Researcher: The target is an antirestriction protein from Enterobacterales, with this sequence: FRDSIPQWVALEPRVFGWMDRLCEDYCGGIWNLYTLNNGGAFMAPEPDDDDDETWVLFNAMNGNRAEMSPEAAGIAACLMTYSHHACRTECYAMTVHYYRLRDYALQHPECSAIMRIID

The starting minibinder is: SKELRRRHEENLKIFESKVRAIAKEKGLSEEDTEELIELHYDLVDMVSRKGLDINRLVEYVRSMLDRPDEGHYSFPMNN

Computed backbone of the complex, before any changes:
Amino acid sequence: FRDSIPQWVALEPRVFGWMDRLCEDYCGGIWNLYTLNNGGAFMAPEPDDDDDETWVLFNAMNGNRAEMSPEAAGIAACLMTYSHHACRTECYAMTVHYYRLRDYALQHPECSAIMRIID
Amino acid sequence: SKELRRRHEENLKIFESKVRAIAKEKGLSEEDTEELIELHYDLVDMVSRKGLDINRLVEYVRSMLDRPDEGHYSFPMNN
Repeated sequence: FRDSIPQWVALEPRVFGWMDRLCEDYCGGIWNLYTLNNGGAFMAPEPDDDDDETWVLFNAMNGNRAEMSPEAAGIAACLMTYSHHACRTECYAMTVHYYRLRDYALQHPECSAIMRIID
Repeated sequence: SKELRRRHEENLKIFESKVRAIAKEKGLSEEDTEELIELHYDLVDMVSRKGLDINRLVEYVRSMLDRPDEGHYSFPMNN
């Protein structure tokens, strides 16, 4: 049966929903897909050409606020998505991708901001 | 508020109607169509709360369904 929605396509709305939840100013936009050397992947909002764009994220669950680039914000939204939909009994692939992206985030220049949001 | 609730109800009706039409055009089963609609429920709420145009979300869904179907795409949802 060819009617199934592809798995990544089903993931996109959930990532957008997390960005909405984390960023009050988020109003949609273009997102880019990134692949990592460790086999992980994430998506993040396309940055504007003309500025050092800074997004303000707030996680109501832990009370933490951080300012970060659109790329870092996308990483945070994807980490929240992967972790909340990872089920150790149902979705091994989501767990693997969570840790691959987390490893990348730990080496990211904006690691402190990302980790404050996902903590 | 009453205004927000009314806007949300209108947007949901528009979204469901137009997405069902798109899904039928693309040959999706009724089960997949309902799953597609439910998947975007939070975004309909966002559009309503932020005063955005619901038709842009409808067009996003259309463009998403027009993307190449890669059955072996090994992105995060792959088990």

Modeller: All structures here are model-generated, and the binding effects are predicted from them rather than measured.

Researcher: The first variant is N78→V. In a loop at the binder's tail, N78 makes a backbone hydrogen bond to target Q7. What happens?

Modeller: The replacement is predicted to be deleterious, so the starting design remains the incumbent, the best design so far. The binder shifts, and V78 only grazes target L33. Valine keeps the same backbone groups, so the bond to Q7 may be lost because its branched side chain favors another tail conformation.

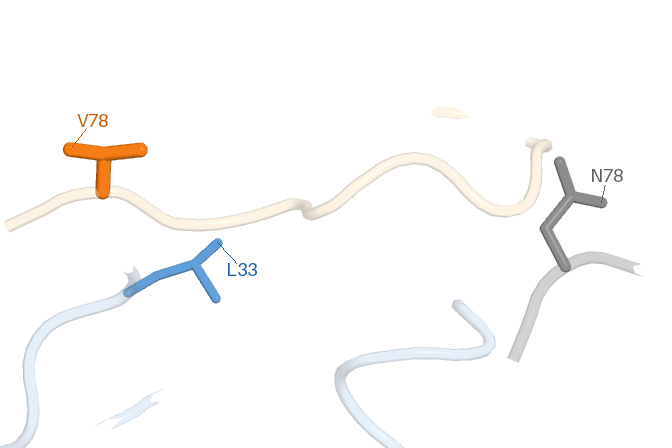
N78→V near target L33, with the old side chain gray, the new one orange and target residues blue. Throughout, dashed lines are the polar contacts of just the one model drawn; the text follows the consensus of the predictions, so the two can differ.

Researcher: What about R49→L with R67→V? Binder R49, on helix 2, forms a salt bridge with target D20, and loop residue R67 forms one with target E12.

Modeller: This variant is expected to be a much weaker binder. It has no reliable placement on the target. Hydrophobic side chains cannot pair with those carboxylates, which probably explains the loss, though the cost of each replacement cannot be separated.

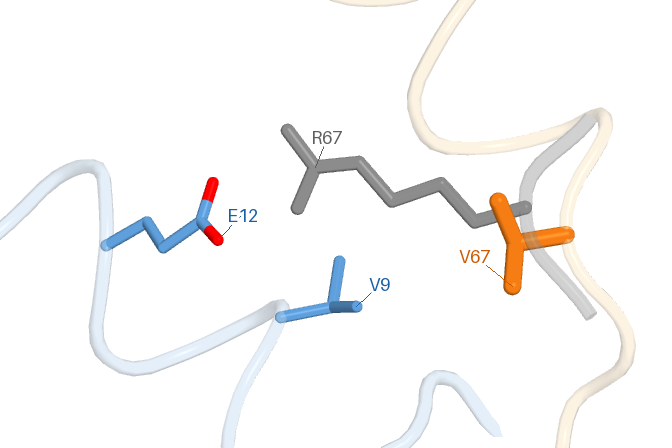
R67→V with target V9 and E12.

Researcher: Binder K50, on helix 2, forms a salt bridge with target D20 and hydrogen bonds to the backbone of target E24 and Y26. How does K50→I fare?

Modeller: It is predicted to be very harmful. No trustworthy bound arrangement emerges. Lysine's long chain carries an ammonium group suited to both a carboxylate and backbone carbonyls, and isoleucine presumably leaves them without a partner.

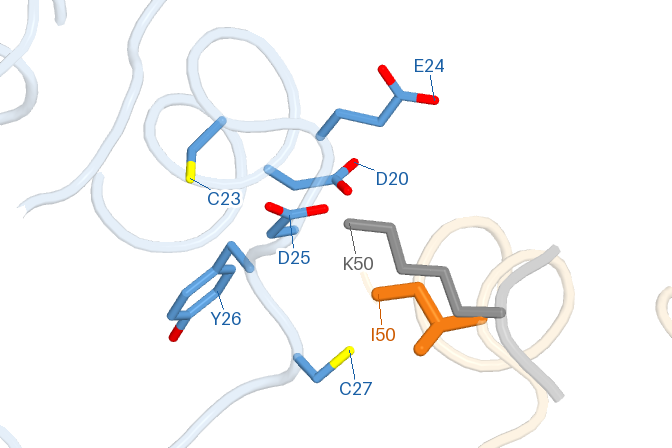
K50→I with target D20 and the loop from C23 to C27.

Researcher: And Y60→H? On binder helix 3, Y60 hydrogen bonds to target E12 and rests against target F16.

Modeller: The change is predicted to be strongly deleterious, leaving the binder's position uncertain. Histidine is also aromatic and can hydrogen bond, but it is probably too short to reach E12 while covering F16.

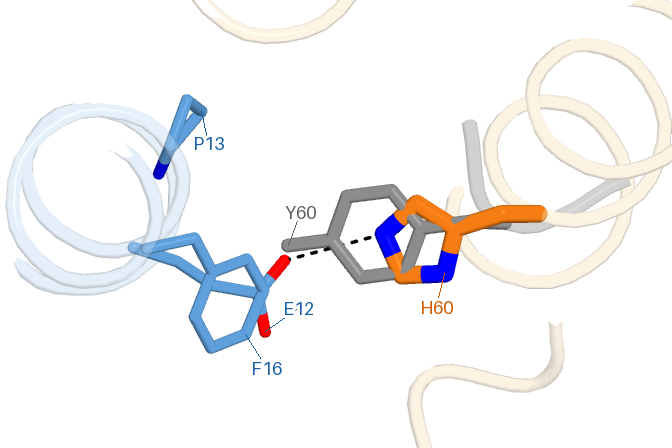
Y60→H with target E12, P13 and F16.

Researcher: F75, in the binder's strand, only brushes target W8 and H97. What does adding a hydroxyl through F75→Y do?

Modeller: The variant is expected to be a weaker binder. The pose moves, and Y75 lies against target E12, W31, L33 and M43, with a hydrogen bond between its backbone and that of W31. These richer local contacts don't explain the result; the shift may carry a cost elsewhere.

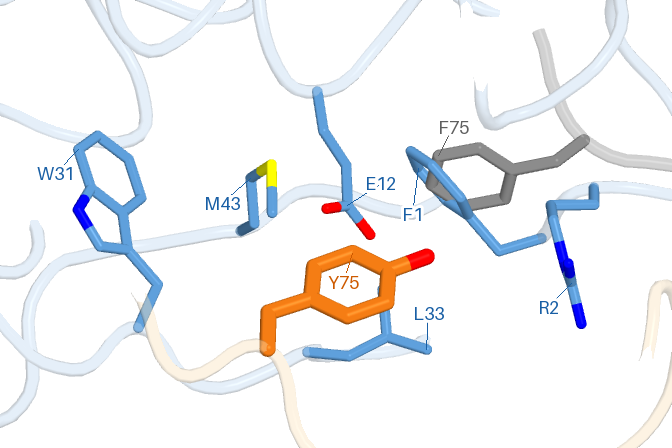
F75→Y with target residues including E12, W31, L33 and M43.

Researcher: Suppose K50→S comes with F75→V. Binder K50 holds target D20 and the nearby loop backbone, while F75 skims target W8 and H97.

Modeller: Together they are predicted to be very harmful. The complex has no dependable geometry. Serine lacks lysine's charge and reach, a plausible cause given K50→I, but the valine may contribute too.

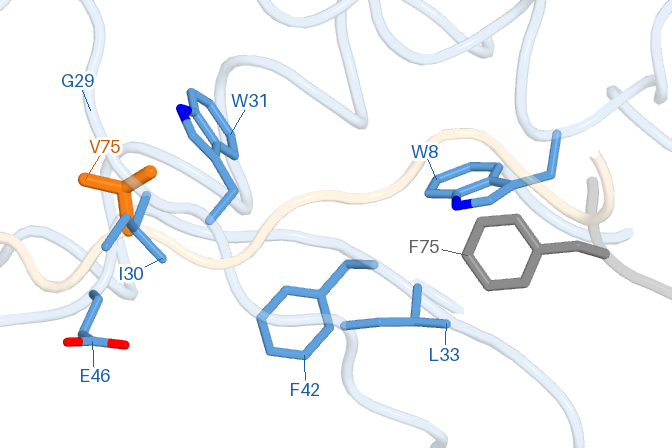
F75→V with target residues including W8, W31 and L33.

Researcher: Next come D32→V and Y73→W. D32, on binder helix 2, lightly touches target S4 and I5, and loop residue Y73 has marginal contact with target W8 and L33.

Modeller: This pair is predicted to be beneficial, and the variant becomes the incumbent, with both replacements carried forward. V32 nestles against target D3 and I5, and W73 against target L33. Valine may suit I5 while removing a negative charge near D3, and the larger indole may cover more hydrophobic surface. Neither can be credited alone.

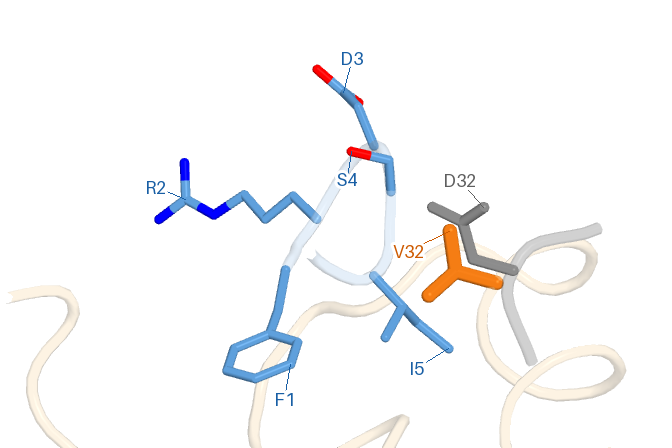
D32→V with target residues F1 through I5.

Researcher: On that incumbent, what about K50→M? The binder's lysine still engages target D20 and the backbone of E24 and Y26.

Modeller: A far weaker binder is expected. Its placement cannot be established. Methionine approximates lysine's length and flexibility, which suggests that the charged, hydrogen-bonding tip is what matters here.

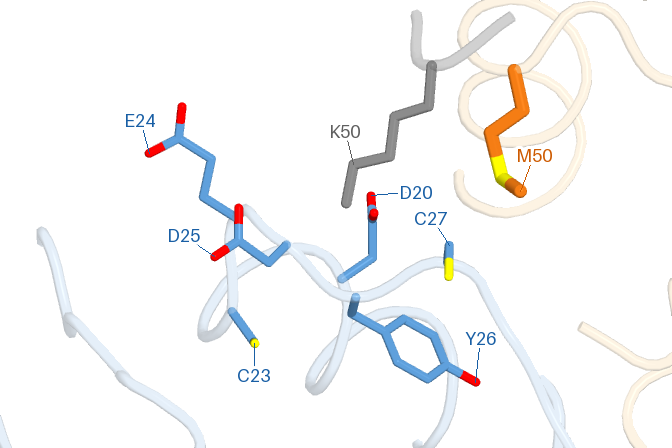
K50→M with target D20 and residues C23 through C27.

Researcher: M64, on binder helix 3, sits against target V9. How does M64→E do?

Modeller: It is predicted to be highly deleterious, with no convincing docked structure. Glutamate would put a charge against a hydrophobic side chain and near target E12, so lost packing and repulsion are both plausible causes.

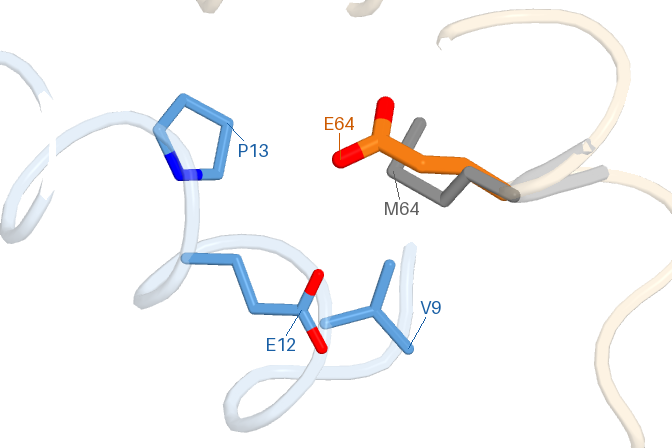
M64→E with target V9, E12 and P13.

Researcher: What does K50→E do, at the binder lysine that bonds to target D20 and the backbone of E24 and Y26?

Modeller: The charge reversal is predicted to be very harmful. No reliable pose results. Glutamate would likely repel D20 and cannot donate hydrogen bonds to carbonyls. Since neutral replacements also fare badly, losing the ammonium group may be enough.

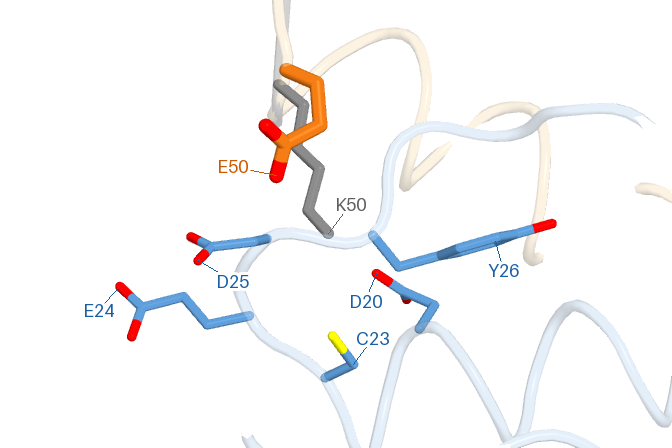
K50→E with target D20 and residues C23 through Y26.

Researcher: In the incumbent, binder N78 no longer has a consistent contact with the target. What comes of N78→F?

Modeller: This variant is expected to be a stronger binder and becomes the incumbent, so F78 joins V32 and W73. The phenylalanine finds no lasting partner either, and binder L39 loses its packing against target R14. The contacts don't account for the gain.

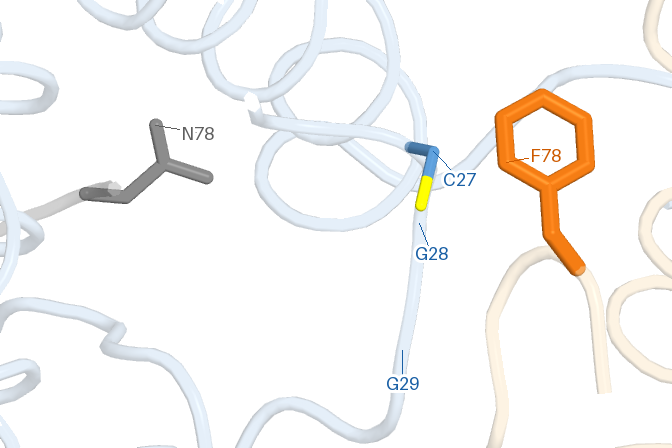
N78→F with target C27, G28 and G29.

Researcher: Then S74→E with M77→K? Neither S74, in the binder's strand, nor M77, in its tail, now touches the target consistently.

Modeller: The combination is predicted to be harmful. Neither new residue settles against the target, so direct contacts offer no explanation, and either replacement could be responsible.

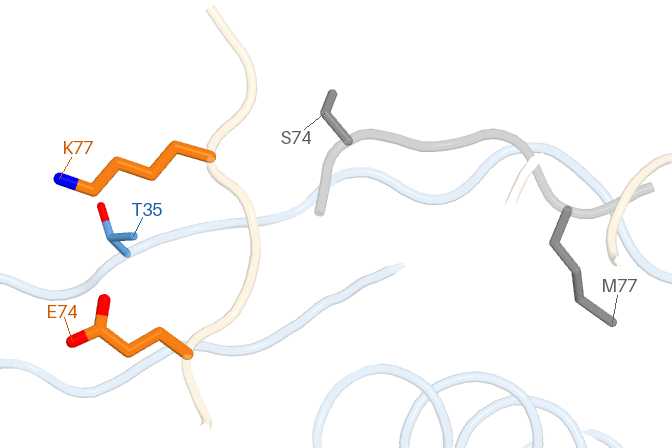
S74→E and M77→K with target T35.

Researcher: Another variant pairs L39→G with M77→K. L39, on binder helix 2, leans on target A10, while M77 has no regular partner.

Modeller: It is expected to be a much weaker binder. The pose shifts, G39 only grazes target P13 and R14, and K77 finds no stable contact. Binder L28 loses target F1, and binder E35 and L36 lose target I5. Glycine removes a packing side chain and may loosen the helix, although its effect is not isolated from that of M77→K.

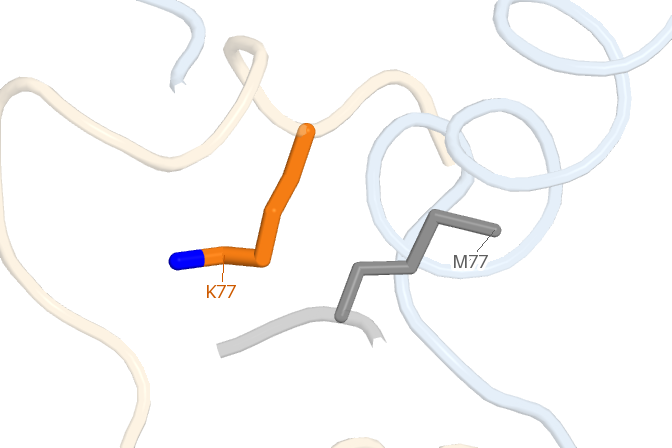
M77→K, with no target residue close enough to be drawn.

Researcher: What about M46→N with W73→F? M46, on binder helix 2, lies against target D20 and Y26, and in the incumbent W73 covers target W8, L33 and M43.

Modeller: The pair is predicted to be strongly deleterious. How the variant would sit is unclear. Asparagine is shorter and more polar than methionine, and phenylalanine offers less surface than tryptophan, so packing could suffer at either site.

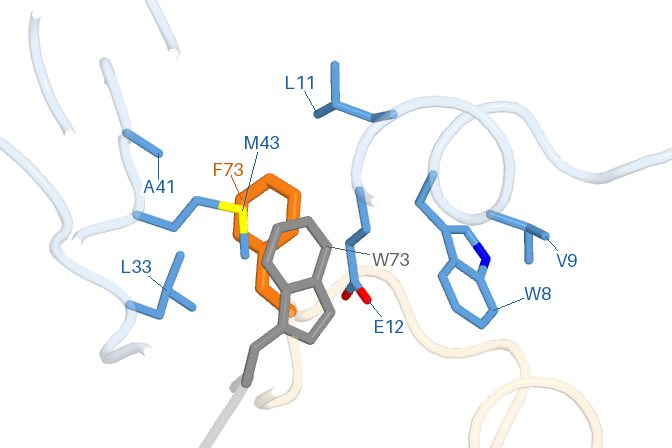
W73→F with target residues including W8, L33 and M43.

Researcher: And M46→Y alone, where the binder's methionine meets target D20 and Y26?

Modeller: That is predicted to be very harmful, and it yields no well-defined complex. A bulky, rigid ring may not fit where flexible methionine does, and it could disturb the neighboring salt bridges to D20.

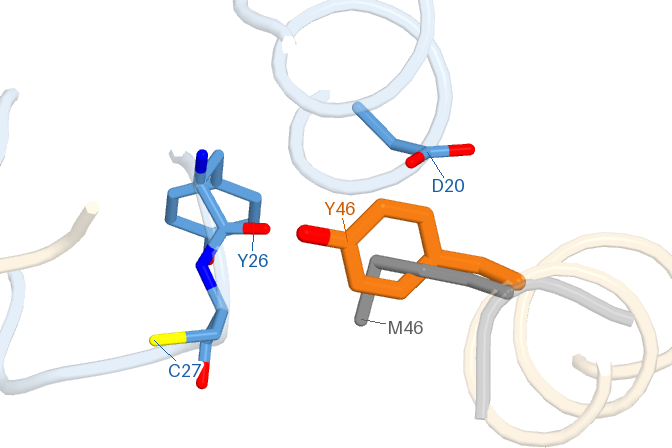
M46→Y with target D20, Y26 and C27.

Researcher: Binder L52, in a loop, rests on target C27. What is the effect of L52→K?

Modeller: The expectation is a weaker binder. K52 still touches C27, but binder K50 loses its salt bridge with target D20, and binder E35 loses contact with target I5. A positive charge so near K50 may push that lysine out of position.

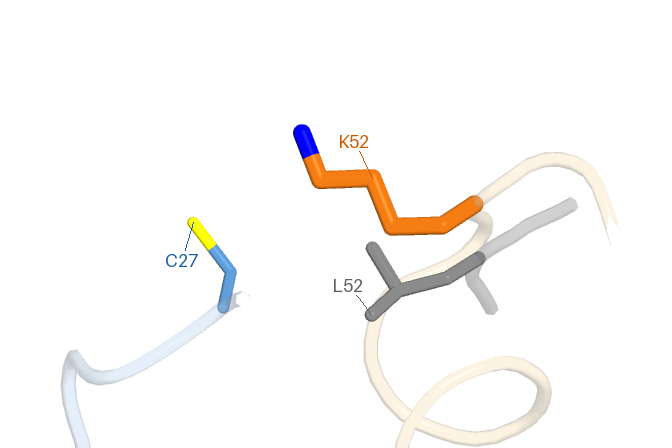
L52→K with target C27.

Researcher: G27, in a binder loop, makes only glancing contact with target R2. How does G27→W fare?

Modeller: It is predicted to be deleterious. W27 lies against target F1 in a shifted pose. Binder L39 gains packing with target R14, and binder K50 with target Y26 and C27. However, binder L28 and L65 lose F1, and binder W73 loses target L33. The new ring seems to compete for a residue that was already well covered.

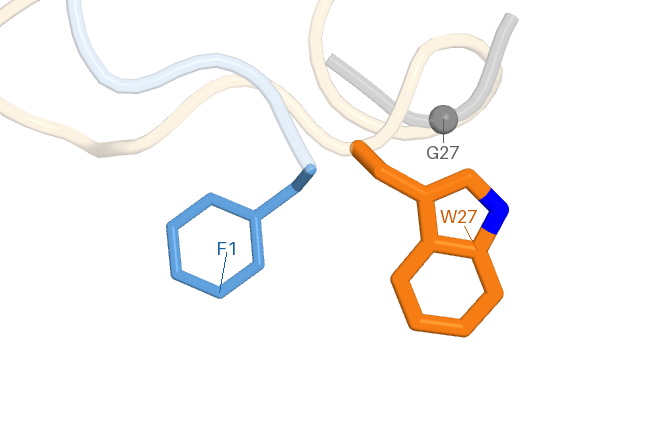
G27→W with target F1.

Researcher: What about R49→K, at the binder arginine that forms a salt bridge with target D20?

Modeller: The replacement is predicted to be harmful. K49 keeps the salt bridge, so charge alone does not explain the difference. Arginine's broad guanidinium group may offer better reach or hydrogen-bond geometry.

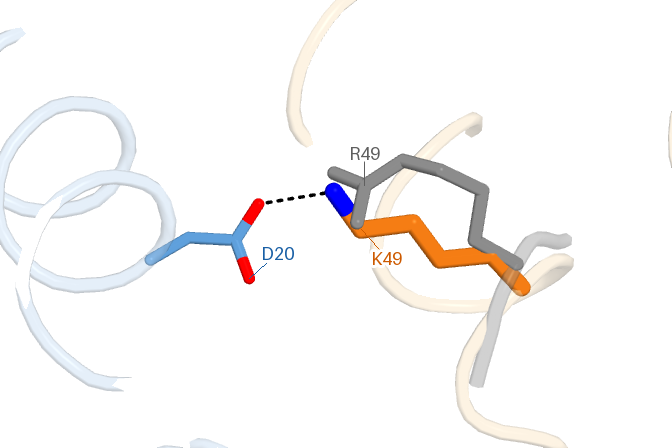
R49→K with target D20.

Researcher: Which design is best overall?

Modeller: The incumbent carrying D32→V, Y73→W and N78→F, which is expected to be a much stronger binder than the start and has a confidently predicted interface. Its sequence is: SKELRRRHEENLKIFESKVRAIAKEKGLSEEVTEELIELHYDLVDMVSRKGLDINRLVEYVRSMLDRPDEGHWSFPMFN

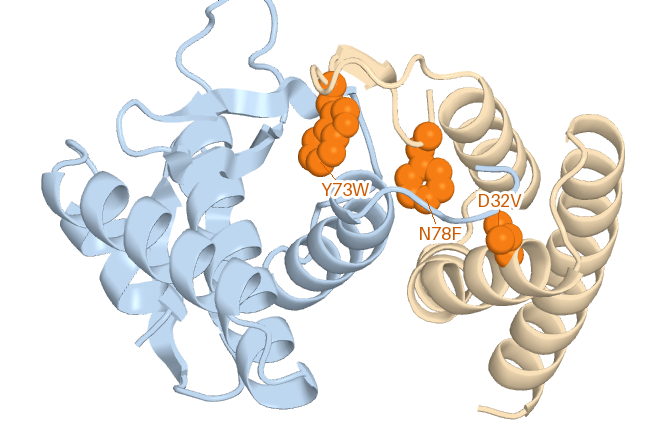
The whole final complex, with the target pale blue, the binder pale orange and side chains that differ from the start as orange spheres.

Researcher: What does this target want from a binder?

Modeller: The predictions favor positive side chains facing its acidic residues: binder R49 and K50 at target D20, and binder R67 at target E12, although R67 changes only in a pair. Arginine is preferred to lysine at 49. K50 also bonds to the target's loop backbone, and every variant lacking it is expected to be far weaker. At binder position 60, tyrosine supplies both a hydroxyl for target E12 and a ring for F16.

Around these, the predictions favor well-fitted hydrophobic side chains: binder M46 against target D20 and Y26, M64 against V9, L39 against A10 and L52 against C27. Binder H40 and L43 cover target P13 but are untested. Toward the edges, binder L28 and L65 cover target F1, while V32 by target I5 and W73 on target W8, L33 and M43 are favored as a pair. Binder F78 is favored without an evident contact.

The predictions argue against removing the positive charges, adding charge at binder 52 or 64, shortening Y60 to histidine, or placing bulky rings at 27 or 46, and probably against glycine at 39. They also disfavor gaining local contacts at the price of shifting the binder away from those it already has.